Client: The target is the molybdopterin synthase catalytic subunit from Gammaproteobacteria.

Target sequence: MLKQEISIQTDDFSLADEVALLEKDNVTDGAVVTFTGRVRNNNNGNSVTTLTLEHYPGMTEKSLAKIIIQAKERWNIGRVKVIHRIGELSIGDQIVFVGVTSKHRQDAFAANEFIMDYLKVKAPFWKKEQITDDGQTSENWLDAKNSDSDKADLWS

Starting minibinder: QTEAEEDMDEFLAYVRKLAEEAGDDFEPIRRHFDGVDADDEAALRAAQRRVLAELENDELRQRLAPAFEFSLYILRLLRQ

Consultant: All structures and binding effects here are computed predictions, not experimental measurements.

Client: What does leucine in place of the binder's Glu10 do? On helix 1, the glutamate touches target Gly58 and Met59 and forms a salt bridge with Lys62.

Consultant: This mutant is a far better predicted binder and becomes the reference, the design that further substitutions build on. Leucine loses the bridge but still covers Gly58 and Met59, a patch that probably prefers a nonpolar partner.

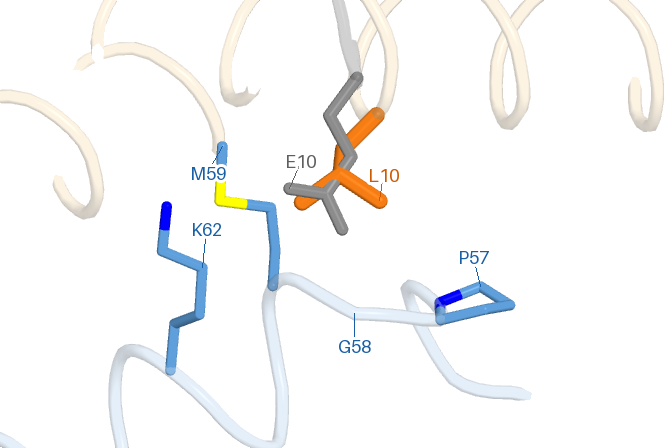
Leucine (orange) in place of Glu10 (gray), with target Pro57, Gly58, Met59 and Lys62 in blue. These views use one predicted model apiece and draw its polar contacts as dashes; only those that persist from model to model count as bonds in the text.

Client: And histidine in place of Leu75, which only grazes target Met59 from helix 4?

Consultant: The score is about level, so leucine stays. Histidine finds no lasting contact, suggesting this position contributes little to the interface.

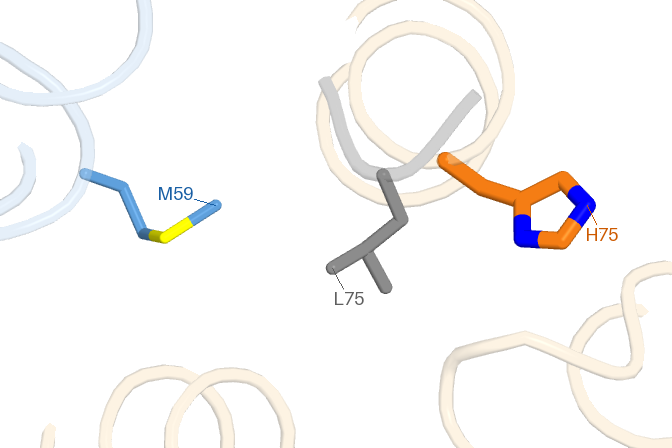
Histidine in place of Leu75, with target Met59.

Client: Nearby, Leu77 rests against target Ser63, Lys66 and Ile67. What about lysine in its place?

Consultant: That is inferior by the score. Lysine holds none of those contacts, and binder Gln80 loses its hydrogen bond to target Gln70. A positive charge probably sits badly beside Lys66 and nonpolar Ile67.

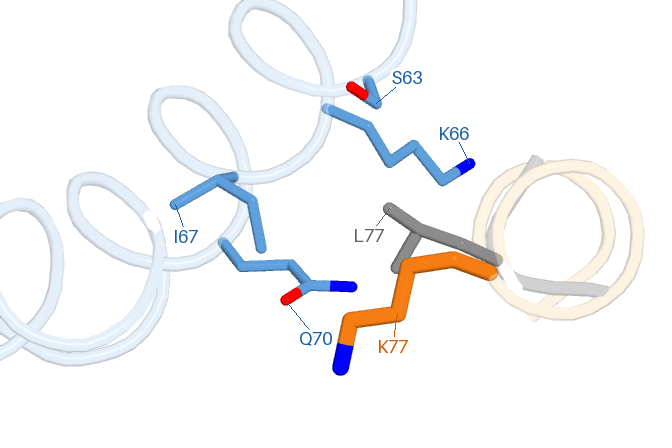
Lysine in place of Leu77, with target Ser63, Lys66, Ile67 and Gln70.

Client: Take threonine in place of Asp7 with glutamate in place of Leu10. The aspartate touches target Met59 and pairs with Lys62; the leucine covers Gly58 and Met59.

Consultant: Together they give a poorer predicted binder. Thr7 keeps Met59 and hydrogen-bonds to Lys62, while Glu10 trades its packing for a salt bridge to Lys62. The earlier comparison at position 10 makes glutamate the likely cause.

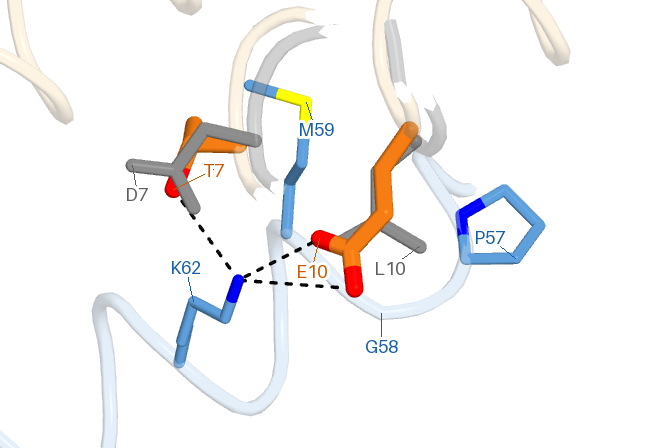
Threonine in place of Asp7 and glutamate in place of Leu10, with target Gly58, Met59 and Lys62.

Client: Suppose glutamate in place of Leu10 comes with threonine in place of Tyr14, whose ring lies against target Tyr56, Pro57 and Trp126.

Consultant: By the score, this is inferior to the reference. Glu10 meets only target Lys62. Thr14 touches Tyr56 and Met59 and hydrogen-bonds to the Pro57 backbone, but misses Trp126. Lost packing at either position could be responsible.

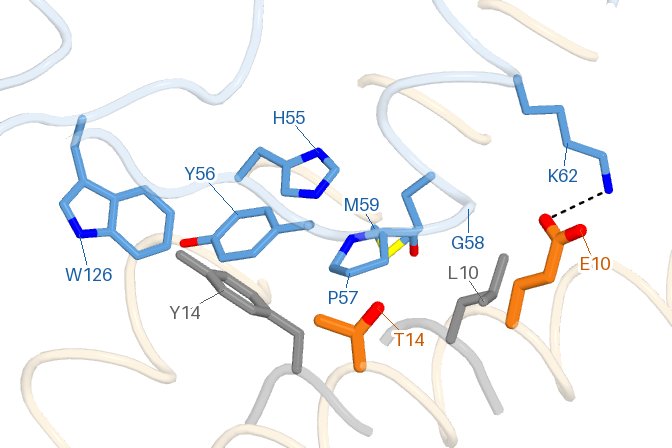
Glutamate in place of Leu10 and threonine in place of Tyr14, with target Tyr56, Pro57, Lys62 and Trp126.

Client: What about aspartate in place of that same Tyr14, plus tyrosine in place of Leu78, which leans on target Lys62?

Consultant: The mutant is a far poorer predicted binder. It cannot be placed reliably on the target, so there are no contacts to explain the drop or single out either substitution.

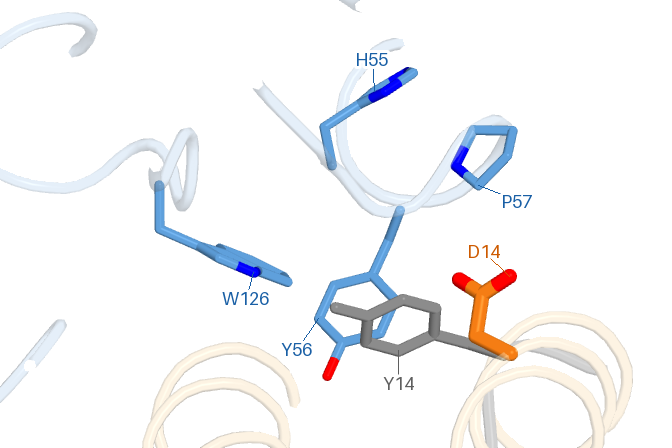
Aspartate in place of Tyr14, with target Tyr56, Pro57 and Trp126.

Client: Consider methionine in place of both Leu10, over target Gly58 and Met59, and Arg63, which pairs with target Glu54 and touches Trp141 from helix 4.

Consultant: It comes out inferior by the score. Met10 keeps leucine's contacts and adds target Lys62; Met63 retains only Trp141. The missing salt bridge is a plausible cause, though neither substitution is assessed alone.

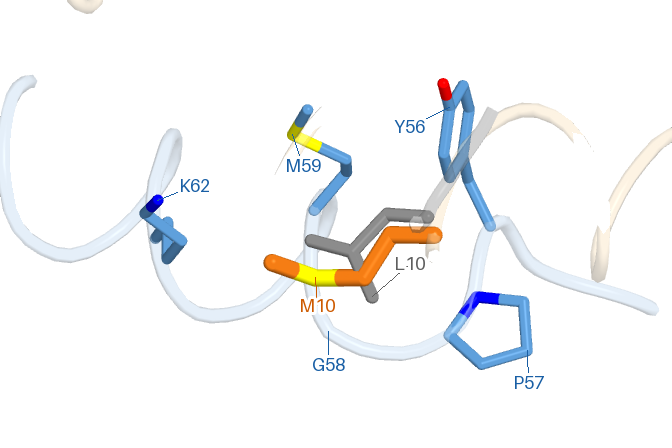
Methionine in place of Leu10, with target Gly58, Met59 and Lys62.

Client: How does isoleucine fare in place of Tyr14, against target Tyr56, Pro57 and Trp126?

Consultant: Predicted binding is about the same, and the reference keeps tyrosine. Isoleucine contacts target Tyr56 and Met59, while binder Leu18 reaches Trp126, perhaps compensating for the missing ring.

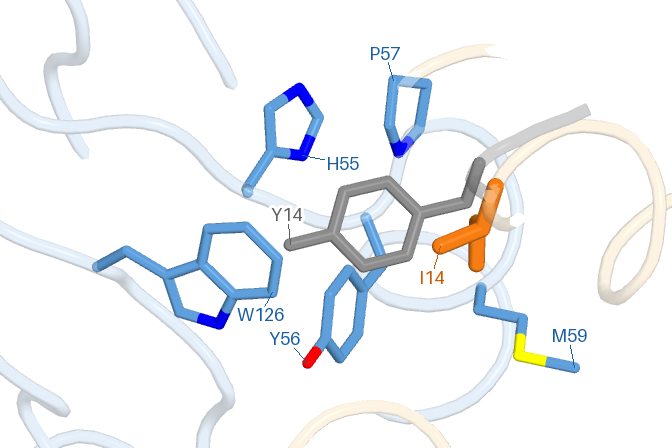
Isoleucine in place of Tyr14, with target Tyr56, Pro57, Met59 and Trp126.

Client: On helix 1, Phe11 just brushes target Tyr56. What happens with methionine in its place?

Consultant: This mutant is far superior by the score and becomes the reference. Methionine settles against Tyr56, probably because a flexible chain fits where a rigid ring cannot. Binder Glu3 also gains a salt bridge to target Lys66.

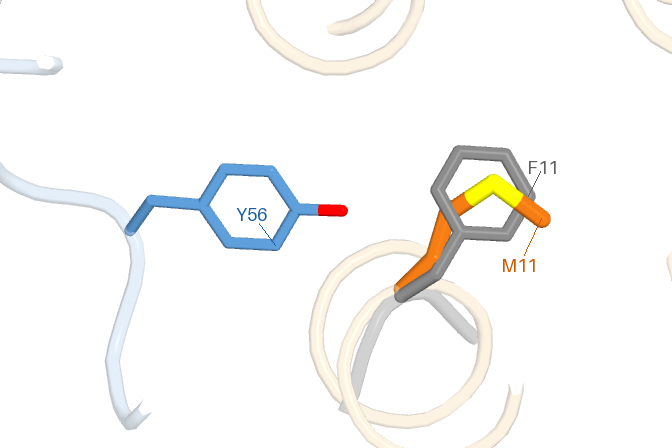
Methionine in place of Phe11, with target Tyr56.

Client: Now aspartate in place of Leu10 and asparagine in place of Tyr14? Between them, the old residues cover target Tyr56 through Met59, and Trp126.

Consultant: That makes a far poorer predicted binder. Asp10 touches target Gly58 and pairs with Lys62; Asn14 meets Tyr56 and Met59 and hydrogen-bonds to the Pro57 backbone. These polar links apparently cannot replace the larger side chains' packing.

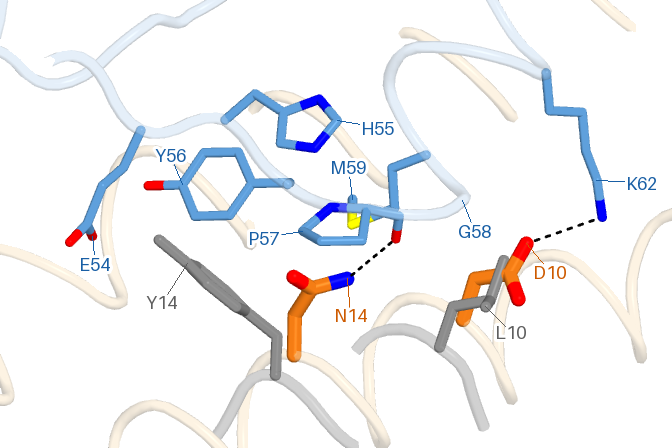
Aspartate in place of Leu10 and asparagine in place of Tyr14, with target Tyr56 through Met59, and Lys62.

Client: And tyrosine in place of Leu10, over target Gly58 and Met59?

Consultant: The score hardly moves, so leucine remains. Tyrosine covers the same two residues, suggesting an aromatic surface serves equally well.

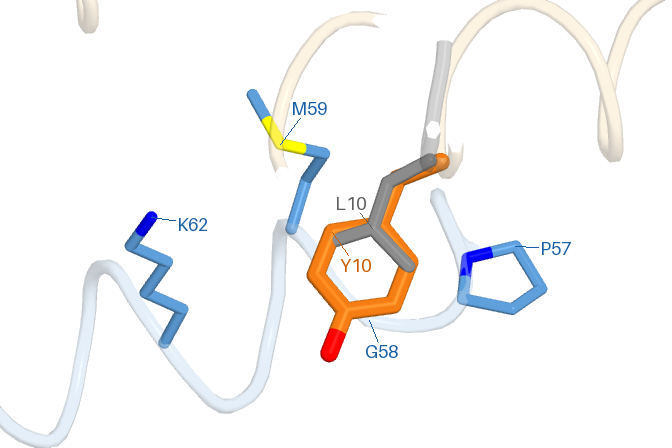
Tyrosine in place of Leu10, with target Gly58 and Met59.

Client: What of leucine in place of Tyr14, the partner of target Tyr56, Pro57 and Trp126?

Consultant: By the score it is far inferior. Leucine touches Tyr56 and Met59 just as isoleucine does, so its own contacts don't explain the difference. Here, though, binder Leu18 gains no Trp126 contact and Met11 loses Tyr56, which may matter. The two mutants also have different references.

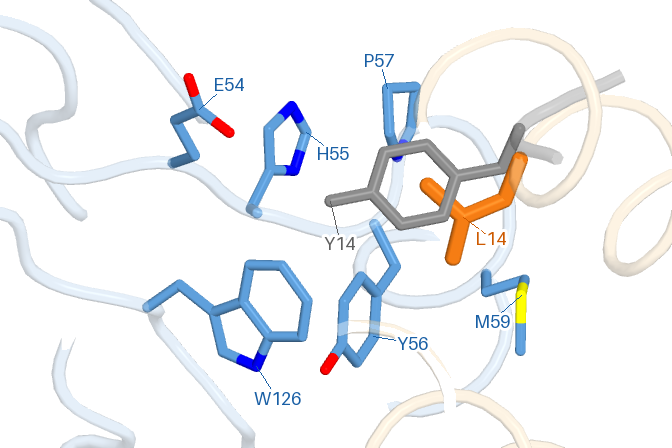
Leucine in place of Tyr14, with target Tyr56, Pro57, Met59 and Trp126.

Client: On helix 4, Pro66 sits against target Trp126. How about isoleucine in its place?

Consultant: The result is a poorer predicted binder, even though isoleucine keeps Trp126 and adds target Trp141 and Asp143. Binder Ala67 loses target Tyr56 and Trp126, so the extra bulk may disturb neighboring packing.

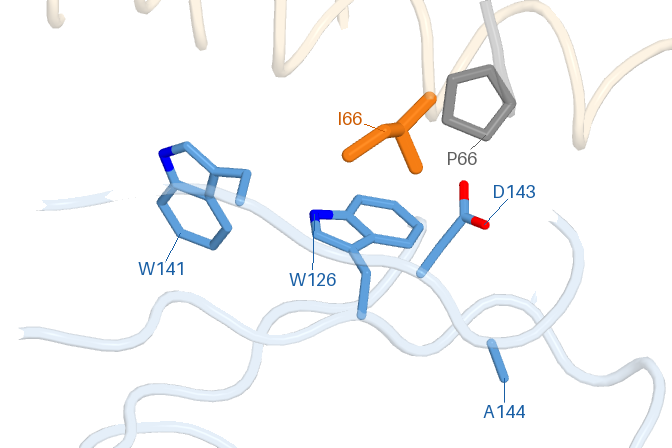
Isoleucine in place of Pro66, with target Trp126, Trp141 and Asp143.

Client: And glutamine in place of Tyr73, which lies along target Lys122?

Consultant: Predicted binding is essentially unchanged, and tyrosine stays. Glutamine makes no stable contact, so the Lys122 interaction seems dispensable.

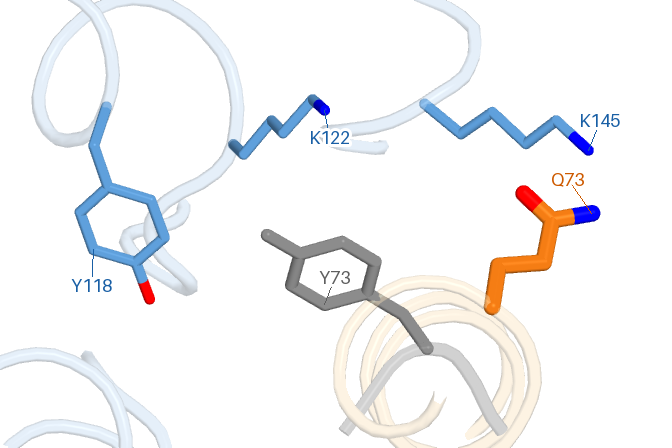
Glutamine in place of Tyr73, with target Tyr118 and Lys122.

Client: What does proline do in place of Ala67, which touches target Tyr56 and Trp126?

Consultant: It roughly ties with the reference and is not carried forward. Proline keeps both contacts, so either compact side chain appears to fit.

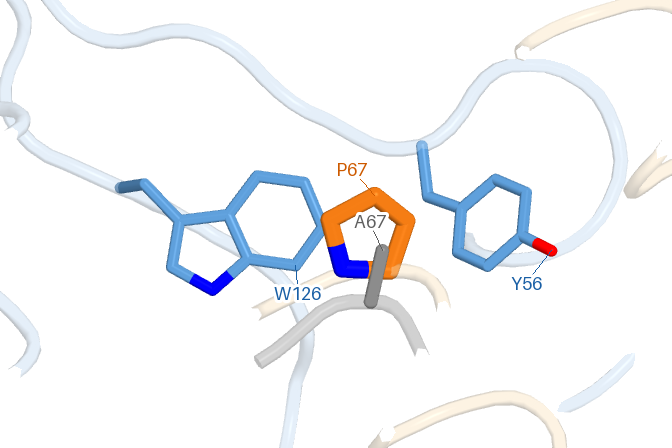
Proline in place of Ala67, with target Tyr56 and Trp126.

Client: Take threonine in place of Asp7 with asparagine in place of Pro66. The aspartate touches target Met59 and pairs with Lys62; the proline meets Trp126.

Consultant: This is a better predicted binder and becomes the reference. Thr7 lies against Met59 and Lys62, Asn66 keeps Trp126, and binder Gln62 gains a hydrogen bond to target Asp143. Threonine's packing or removing a helical proline might help, but the effects cannot be separated.

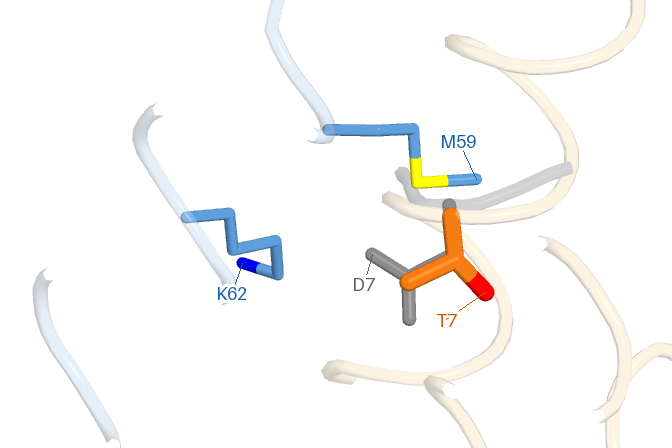
Threonine in place of Asp7, with target Met59 and Lys62.

Client: Then glycine in place of that Asn66, beside target Trp126?

Consultant: The two are comparable by the score, so asparagine remains. Glycine scarcely reaches Trp126 and binder Gln62 loses its hydrogen bond, suggesting neither contact is decisive.

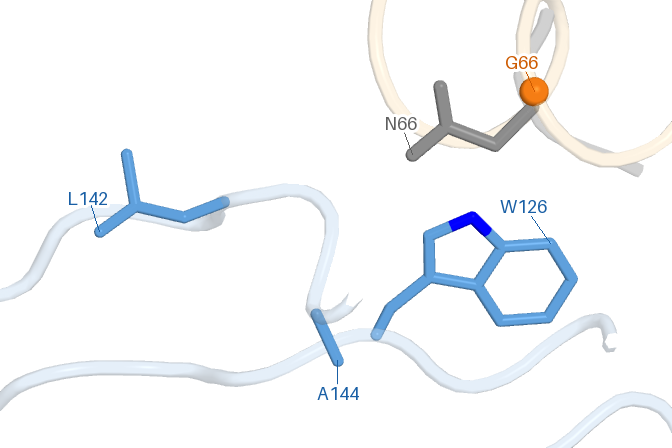
Glycine in place of Asn66, with target Trp126, Leu142 and Ala144.

Client: And aspartate in place of Glu6, which forms a salt bridge from helix 1 to target Lys62?

Consultant: There is no appreciable change in predicted binding, and glutamate stays. The shorter aspartate only skims Lys62, so this bridge probably adds little.

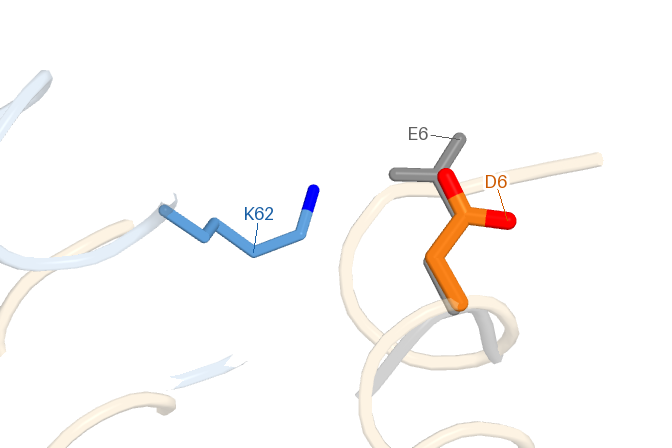
Aspartate in place of Glu6, with target Lys62.

Client: Which design ranks highest overall?

Consultant: The one carrying Thr7, Leu10, Met11 and Asn66. It is a far better predicted binder than the start, with a confidently modelled interface.

Its sequence: QTEAEETMDLMLAYVRKLAEEAGDDFEPIRRHFDGVDADDEAALRAAQRRVLAELENDELRQRLANAFEFSLYILRLLRQ

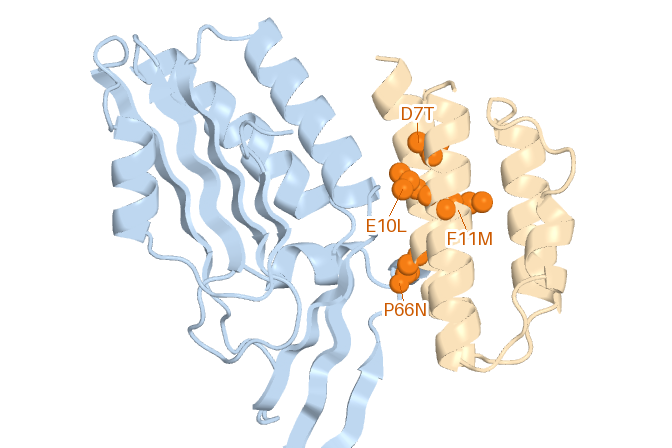
The whole final complex, with the target pale blue, the binder pale orange and side chains that differ from the start as orange spheres.

Client: So what does this target want from a binder?

Consultant: The predictions favor nonpolar packing from helix 1 onto target Tyr56 through Met59: leucine or tyrosine at binder position 10, methionine at 11, and tyrosine at 14 reaching Trp126, with isoleucine tolerated there in one background. On helix 4 they favor leucine at 77, a compact residue at 67 and, less certainly, arginine at 63 opposite target Glu54. Thr7 and Asn66 are favored as a pair, while positions 6, 73 and 75 look permissive.

They disfavor acidic residues at 10, leucine at 14, isoleucine at 66 and lysine at 77. Small polar residues at 14 also look unfavorable, though they appear only alongside other substitutions. Around target Gly58 and Met59, the predictions favor keeping nonpolar cover over trading it for a salt bridge.